# Side-chain swaps in a minibinder against a Pseudomonas IscU-like protein

Target, an IscU-like protein from Pseudomonas: MLSELYSSKIREFAERSLPTPQCEPTAETSLENIFCGDRVTIRVSLRDGVYRDLNGSVDGCLLCRAAMAWLLKNGEGLAPEAAMRLLADVSAFLEGGLAAVDMPWHELEMFSPLIAHRSRRKCVLLPFKALAQVGQARQS

Starting binder: MSERLRRQLSDVMRYANRNLPDNFEEELDLLFDIEDNLDADPEELLEMLREARRAFEEEEGDGAEAVRRLDEIIEENA

Folding the sequences together gives this model.
């Protein structure tokens, strides 16, 4: 029974197919929320200082899948520093700050119910943490 | 006890997260809320556990294993 707590937008994103790899990645990271078992893997080709061919997989709850799908759609072309700022902005948004979703990120307002439901914020944050981390990974 | 409860709750959450379809998402919410309130009064925790157990039981689908695991937790803490 998800209709009243979770928007149709969250469900639409959670049902999207994730991008598939087009080439060998230059960086990859996997993260898990140990308590609930959500797992994400993000693969990327860092080219000219930005993320290219961004892809990955998720095994997790509805919120984690929705956040992952949004992120893989919108994270292409970000520099690693921008991915870290995005993580910080989403974190601040979920804590009750609203500025982070004003520019191209207004779709993240679909997660606004989590401002009141702090226990699930980590579900949304996991993909963003993985994206920030993959840009800091040792290049092969 | 608190450590055992935390582990048992994590096992239910991981089971549900990996094995149950999305119509169980509100039931997962209840488990996450319990995780955030593991320091609550024992009576309040039992009430939350019983609510979660009822929700998994009433949801259409394969909630029976989650109910079985929650019953074990409830029995140990009643």
């Amino acid at each position: 029974m998800l209709s009243e707590l979770y928007s149709s937008k969250i469900r639409e994103f959670a049902e999207r197919s994730l991008p598939t790899p087009q080439c060998e990645p230059t960086a990859e990271t996997s993260l898990e929320n140990i308590f609930c078992g959500d797992r994400v893997t993000i693969r990327v080709s860092l080219r000219d200082g930005v993320y290219r061919d961004l892809n990955g997989s998720v095994d997790g709850c509805l919120l984690c899948r929705a956040a992952m799908a949004w992120l893989l759609k919108n994270g292409e072309g970000l520099a690693p520093e921008a991915a870290m700022r995005l993580l910080a902005d989403v974190s601040a948004f979920l804590e009750g700050g609203l500025a982070a979703v004003d520019m191209p990120w207004h779709e993240l307002e679909m997660f606004s119910p989590l401002i009141a439901h702090r226990s699930r914020r980590k579900c949304v944050l996991l993909p963003f943490k993985a994206l920030a981390q993959v840009g800091q990974a040792r290049q092969s | 006890m608190s450590e055992r409860l935390r582990r048992q709750l994590s096992d239910v959450m991981r089971y549900a997260n990996r094995n149950l379809p999305d119509n169980f998402e509100e039931e997962l919410d209840l488990l996450f809320d319990i995780e955030d309130n593991l320091d609550a009064d024992p009576e309040e925790l039992l009430e939350m556990l019983r609510e979660a157990r009822r929700a998994f039981e009433e949801e259409e689908g394969d909630g029976a294993e989650a109910v079985r695991r929650l019953d074990e937790i409830i029995e140990e803490n009643a």

All structures and binding outcomes here are computed, and none has been checked by experiment.

## 1. N23Q and F32I

With N23Q and F32I, predicted binding is much weaker. The binder's loop residue Asn23 has no regular partner, but Phe32, in helix 2, rests against the target's Cys36, Arg120, Lys122 and Cys123. A smaller, branched isoleucine may fill that space poorly, though the mutant has no reliable docked model to check.

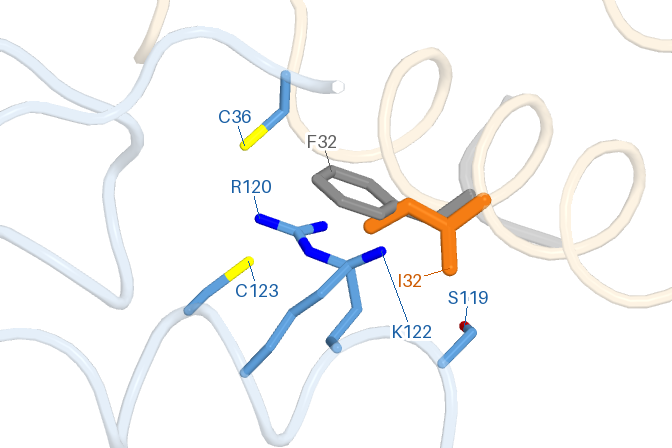
F32I overlaid on the earlier pose near the target's Cys36, Arg120 and Cys123, with the old side chain gray, the new one orange and target residues blue. These views use one predicted model apiece and draw its polar contacts as dashes; the text goes by what most predictions agree on, which may be fewer bonds.

## 2. N17A, E25R and L28F

Predicted binding drops sharply with N17A, E25R and L28F, and the binder's placement becomes uncertain. Alanine cannot make Asn17's side-chain hydrogen bonds, and Arg25 puts a positive charge where Glu25 pairs with the target's Arg120. Leu28 only grazes that arginine, so a bulkier ring there is harder to judge.

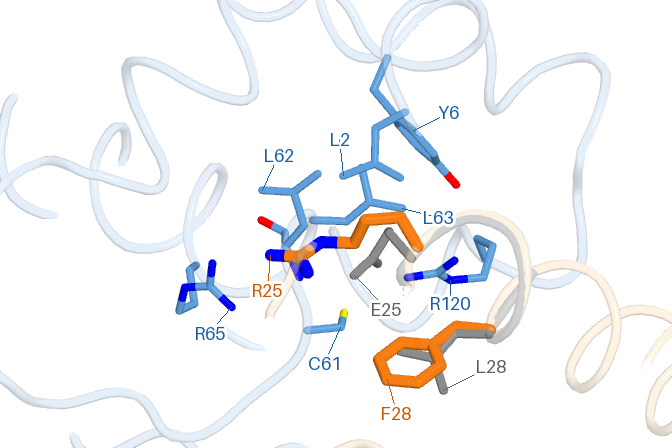
E25R and L28F overlaid on the earlier pose near the target's Tyr6, Leu62 and Arg120.

## 3. E26F, L28E and F32D

The mutant carrying E26F, L28E and F32D is predicted to bind far more weakly, with no trustworthy pose. Glu26 loses its charge beside the target's Met1, while two hydrophobic side chains in helix 2 become acids. The nearby target Arg120 might seem to invite this, but aspartate probably cannot replace the broad surface of Phe32.

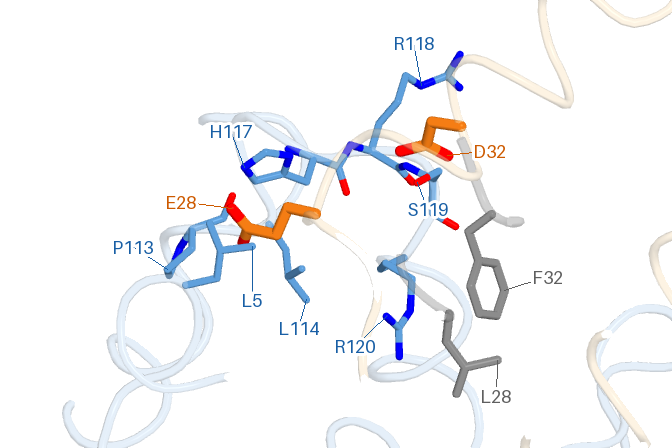
F32D and L28E overlaid on the earlier pose near the target's His117, Ser119 and Arg120.

## 4. D22N, E25D and E35Q

D22N, E25D and E35Q look conservative, yet predicted binding is much weaker. The original acids form salt bridges with the target's Arg65, Arg120 and Lys122, respectively. Neutralizing two and shortening the other could undermine all of these pairings, although the model is too uncertain to show it.

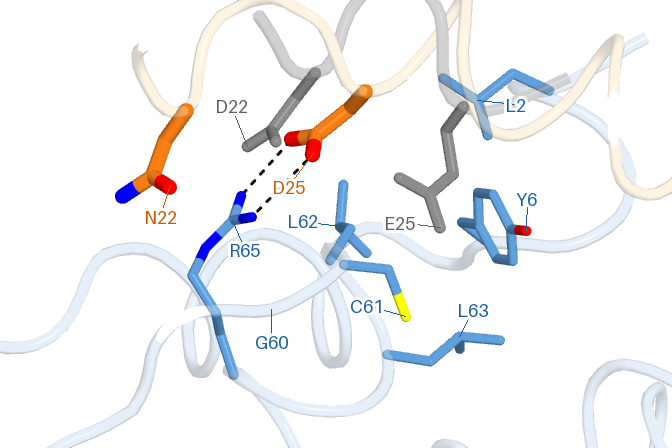
E25D and D22N beside the target's Tyr6, Leu62 and Arg65.

## 5. N17D, R18M and E25P

Combining N17D, R18M and E25P greatly weakens predicted binding and leaves no convincing complex. In helix 1, Asp17 would bring a like charge to the target's Asp38, and Met18 cannot keep Arg18's salt bridge to the target's Glu32. Proline also removes Glu25's charge and may distort helix 2.

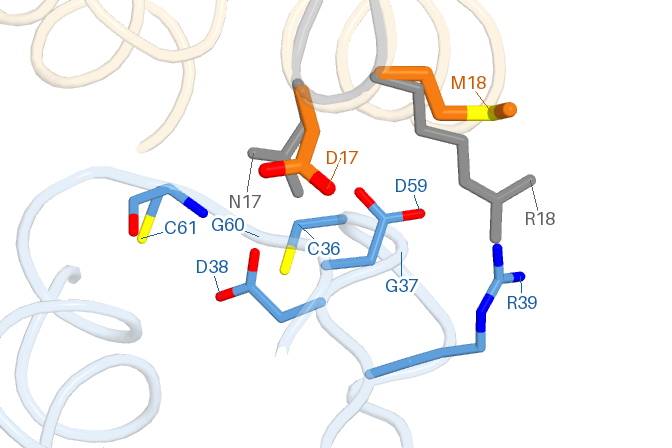
N17D and R18M overlaid on the earlier pose near the target's Asp38, Arg39 and Asp59.

## 6. S10M, F32D and D36L

For S10M, F32D and D36L, predicted binding is again far weaker, and docking is unresolved. The binder's small Ser10 hydrogen-bonds to the backbone of the target's Phe35, where methionine may be too large. The binder also loses its Phe32 ring and the polar Asp36 beside the target's Ser119, so the blame cannot be divided.

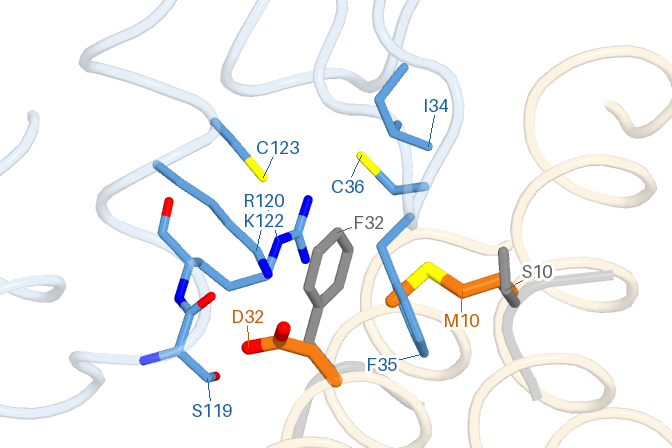
F32D and S10M overlaid on the earlier pose near the target's Phe35, Cys36 and Arg120.

## 7. N17I and E25M

N17I and E25M give stronger predicted binding, and this mutant becomes the best design so far. Asn17 hydrogen-bonds to the target's Asp38 and the backbone of Cys36 and Cys61, whereas Ile17 simply nestles against Cys36 and Gly60. Met25 gives up Glu25's links to the target's Leu62 and Arg120 but stays against Tyr6.

Polar groups must shed water to bind, so these spots may be better served by nonpolar cover, though neither swap is tested alone. The binder's Phe32 and Asp36 also gain hydrogen bonds to the target's Ser119, while Asp33 loses its own.

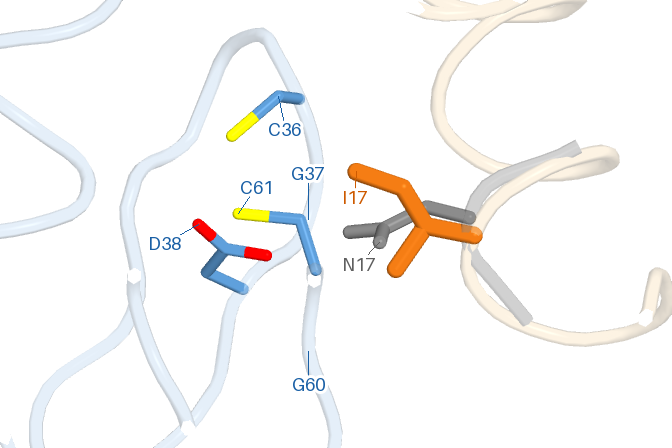
N17I beside the target's Cys36, Asp38, Gly60 and Cys61.

## 8. S10A and I17N

Predicted binding is weaker after S10A and I17N. Ala10 still touches the target's Phe35 but cannot bond to its backbone. Asn17 recovers hydrogen bonds to the target's Cys36 and Asp38 at the cost of isoleucine's packing, and the binder's Arg18 loses its salt bridges to the target's Glu32 and Asp59. This fits a preference for Ile17, though losing the serine could also be responsible.

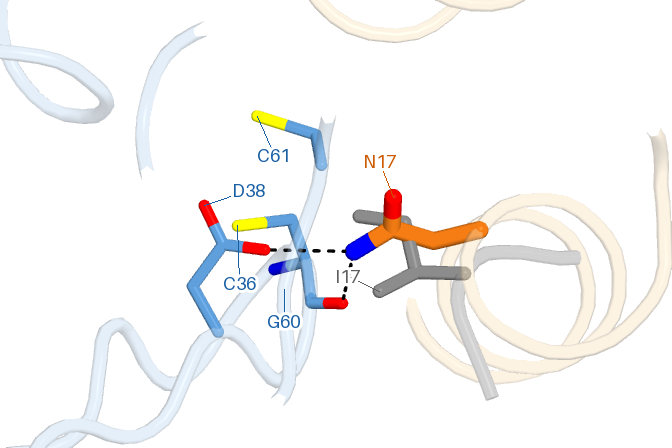
I17N beside the target's Cys36, Asp38 and Gly60.

## 9. F24Y, D29N and N77H

Adding F24Y, D29N and N77H strengthens predicted binding, so all three carry forward in the best design so far. Binder positions 24 and 77 have no lasting target contact before or after. In helix 2, Asn29 stays against the target's Tyr6 without Asp29's hydrogen bond to it, and replaces the salt bridge to Arg120 with a hydrogen bond.

Elsewhere, Ile17 reaches the target's Cys61, Asp22 meets Leu62, and the Met25 backbone bonds to Tyr6. A neutral residue at 29 may let the binder settle more closely, but the other swaps could contribute indirectly.

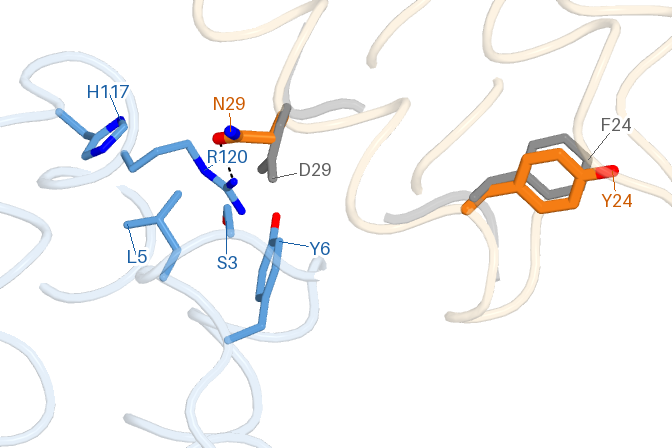
D29N and F24Y with the target's Leu5, Tyr6 and Arg120.

## 10. N29D, F32K and E35I

N29D, F32K and E35I make predicted binding much weaker, with no dependable pose. Besides restoring the acid at 29, they replace the binder's Phe32 with a positive charge near the target's Arg120 and remove Glu35's salt bridge to Lys122. Both of those changes seem poorly matched to this basic patch.

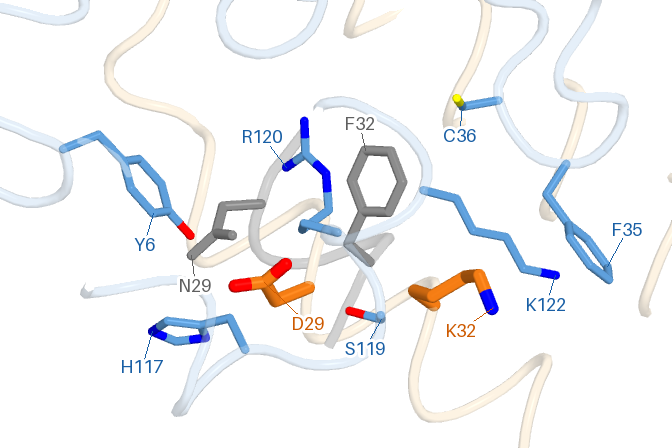
N29D and F32K near the target's Tyr6, Arg120 and Lys122.

## 11. R14M and R18Q

Predicted binding falls steeply with R14M and R18Q. Both helix 1 arginines pair with the target's Glu32, and Arg18 also reaches Asp59. They hydrogen-bond to the target backbone too, at Ile34 and Gly37 respectively. No reliable pose emerges, which suggests that these attractions outweigh any repulsion between Arg18 and the target's Arg39.

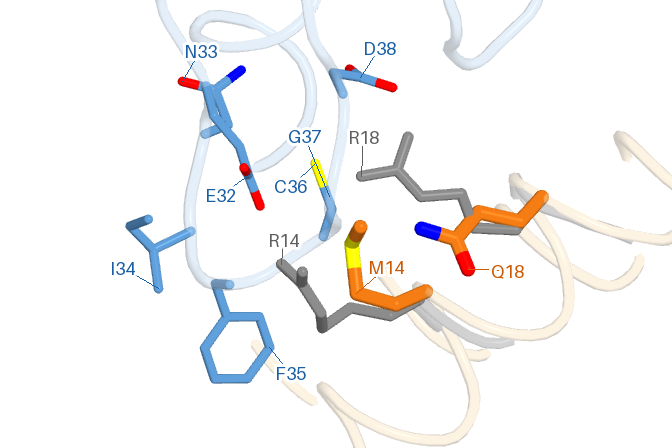
R14M and R18Q overlaid on the earlier pose near the target's Glu32, Ile34 and Gly37.

## 12. R6Y, D22W and F32W

The swaps R6Y, D22W and F32W leave predicted binding far weaker and the complex ill-defined. The binder's Arg6 already lies against the target's Phe35, and Trp22 forfeits the salt bridge to Arg65. Trp32 stays aromatic but may be too big for the space by the target's Cys36 and Cys123.

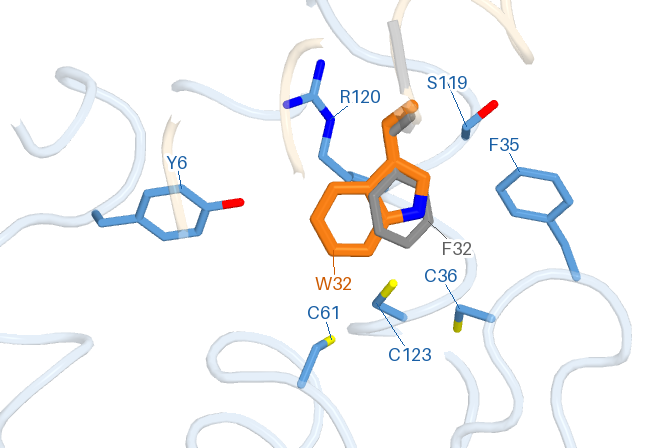
F32W among the target's Cys36, Ser119, Arg120 and Cys123.

## 13. N23D, N29D and G63Y

With N23D, N29D and G63Y, the binder is predicted to bind much more weakly. Asp23 gains a salt bridge to the target's Arg11, Asp29 regains one to Arg120, and Tyr63 in helix 4 makes no regular contact. However, binder residue 29 and the Met25 backbone lose their contacts with the target's Tyr6, and Arg18 parts from the target's Glu32. New salt bridges need not improve the whole interface.

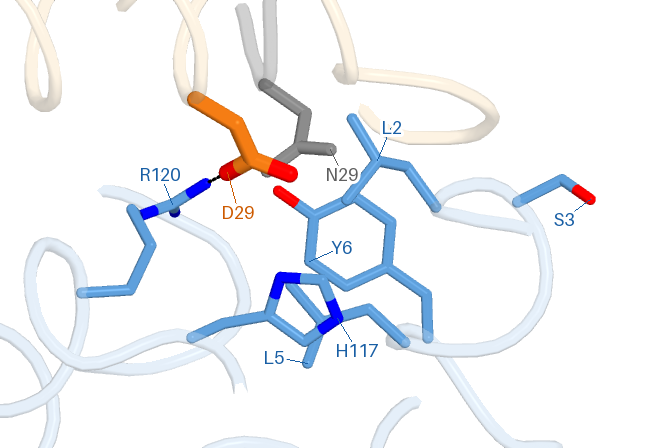
N29D near the target's Tyr6, His117 and Arg120.

## 14. I17N, M25E and N29D

Reverting with I17N, M25E and N29D produces much weaker predicted binding. Asn17 again bonds to the target's Cys36 and Asp38, and both acids pair with Arg120. Lost are Ile17's packing, Met25's contact with the target's Leu2 and the Phe32 backbone bond to Ser119. Since Tyr24 and His77 remain, the comparison supports Ile17, Met25 and Asn29 as a group.

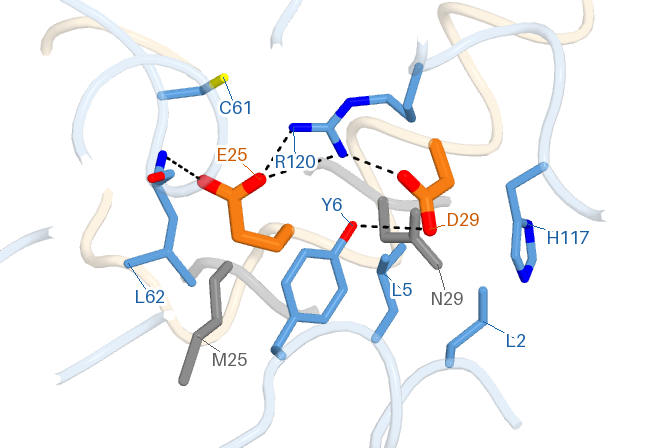
M25E and N29D near the target's Leu2, Tyr6, Leu62 and Arg120.

## 15. L9F, M25E and E35M

L9F, M25E and E35M also weaken predicted binding greatly. The binder's Phe9 and Met35 still touch the target's Phe35, but Met35 cannot pair with Lys122. Glu25 lies against the target's Tyr6 and Leu62, losing the Leu2 contact with no salt bridge in return. Ile17 slips off the target's Cys61 as well, hinting at a looser fit.

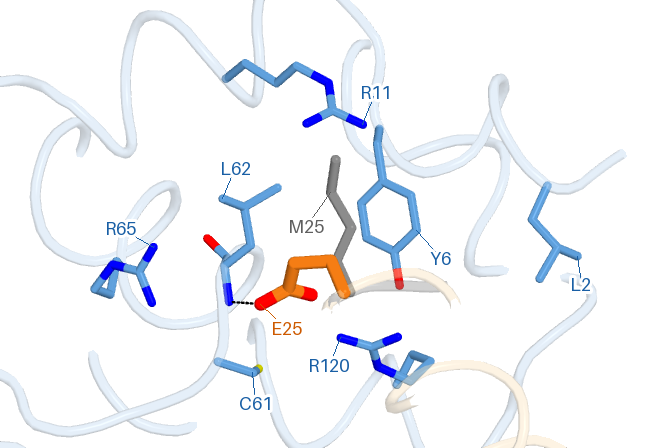
M25E near the target's Leu2, Tyr6 and Leu62.

## 16. I17N, N29D and E35I

Much weaker predicted binding follows I17N, N29D and E35I. Asn17 and Asp29 recover polar contacts with the target's Asp38 and Arg120, but Ile17's packing is gone. The binder's Ile35 only brushes the target's Ser119, whereas Glu35 reaches Phe35 and Lys122 too. Length and charge may both matter at binder position 35.

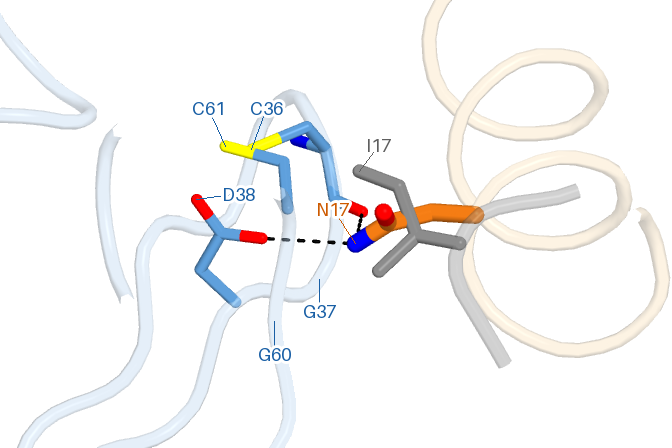
I17N beside the target's Cys36, Gly37 and Asp38.

## 17. N29P and D36N

Predicted binding is far weaker with N29P and D36N, and no pose can be trusted. Proline removes Asn29's hydrogen bond to the target's Arg120 and probably disrupts helix 2. The binder's Asp36 sits against the target's Arg118 and bonds to Ser119, where a neutral amide may hold less well.

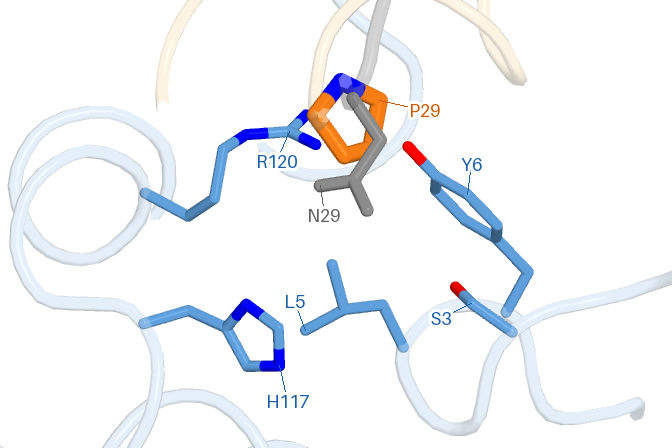
N29P overlaid on the earlier pose near the target's Tyr6 and Arg120.

## 18. S10I and E26F

S10I and E26F bring a large fall in predicted binding, again without a credible pose. Both remove hydrogen-bonding side chains: Ser10 bonds to the target's Phe35 backbone, and Glu26 now bonds to Ser3 while lying against Leu2 and Tyr6. Nonpolar replacements could leave those target groups without partners.

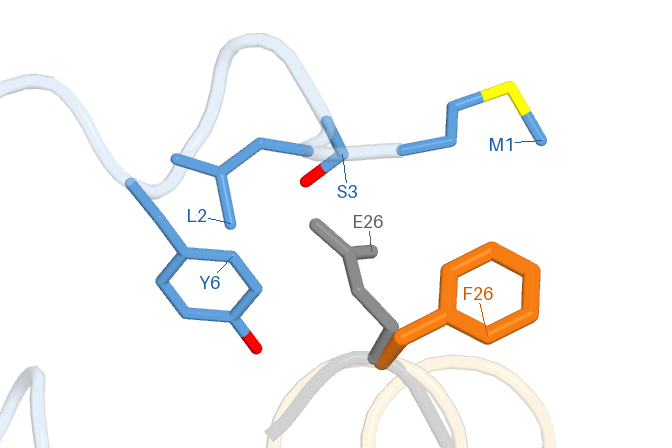
E26F overlaid on the earlier pose near the target's Leu2, Ser3 and Tyr6.

## 19. E26D and N29H

The E26D and N29H mutant has much weaker predicted binding. His29 makes extensive contact, touching the target's Leu2 and bonding to Tyr6 and Arg120. The shorter Asp26, however, keeps only Leu2 and loses the Ser3 hydrogen bonds. Arg18's salt bridge to the target's Glu32 goes too, so either lost reach or a shift caused by histidine could explain the result.

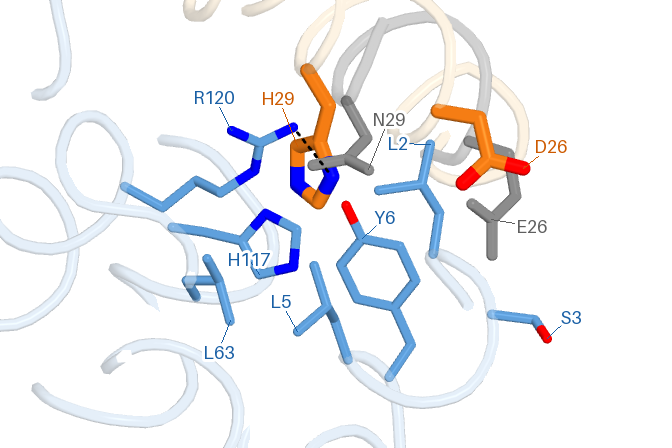
N29H and E26D near the target's Leu2, Ser3, Tyr6 and Arg120.

## What the predictions favor

The best design overall is mutant 9, carrying N17I, F24Y, E25M, D29N and N77H. Its interface is confidently modelled, and its predicted binding is much stronger than the starting binder's.

Final binder: MSERLRRQLSDVMRYAIRNLPDNYMEELNLLFDIEDNLDADPEELLEMLREARRAFEEEEGDGAEAVRRLDEIIEEHA

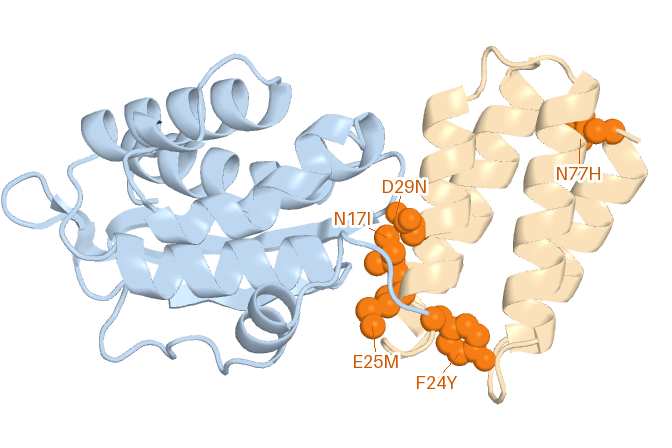
The final complex, with the target pale blue, the binder pale orange and side chains that differ from the start as orange spheres.

Every mutant combines swaps, so single-position preferences are inferences. On helix 1, the predictions favor Arg6, Leu9 and Met13 around the target's Phe35, with a small hydrogen-bonding Ser10 at its backbone. Nonpolar Ile17 covers the target's Cys36, Gly60 and Cys61, while positive Arg14 and Arg18 engage the acidic patch of Glu32 and Asp59.

In the following loop, acidic Asp22 meets the target's Arg65. On helix 2, the favored set is nonpolar Met25, a full-length Glu26 and neutral, polar Asn29, facing the target's Leu2, Ser3, Tyr6 and Arg120. Phe32 supplies a ring between the target's Cys36 and Arg120, and acidic Glu35 and Asp36 serve Lys122 and Ser119.

The predictions argue against replacing the binder's Phe32, neutralizing its arginine pair, putting proline in helix 2 or adding bulk at position 10. They also discourage restoring Asn17 or the acids at 25 and 29 just to gain polar contacts, since mutants that do so are predicted to bind more weakly even when those contacts form.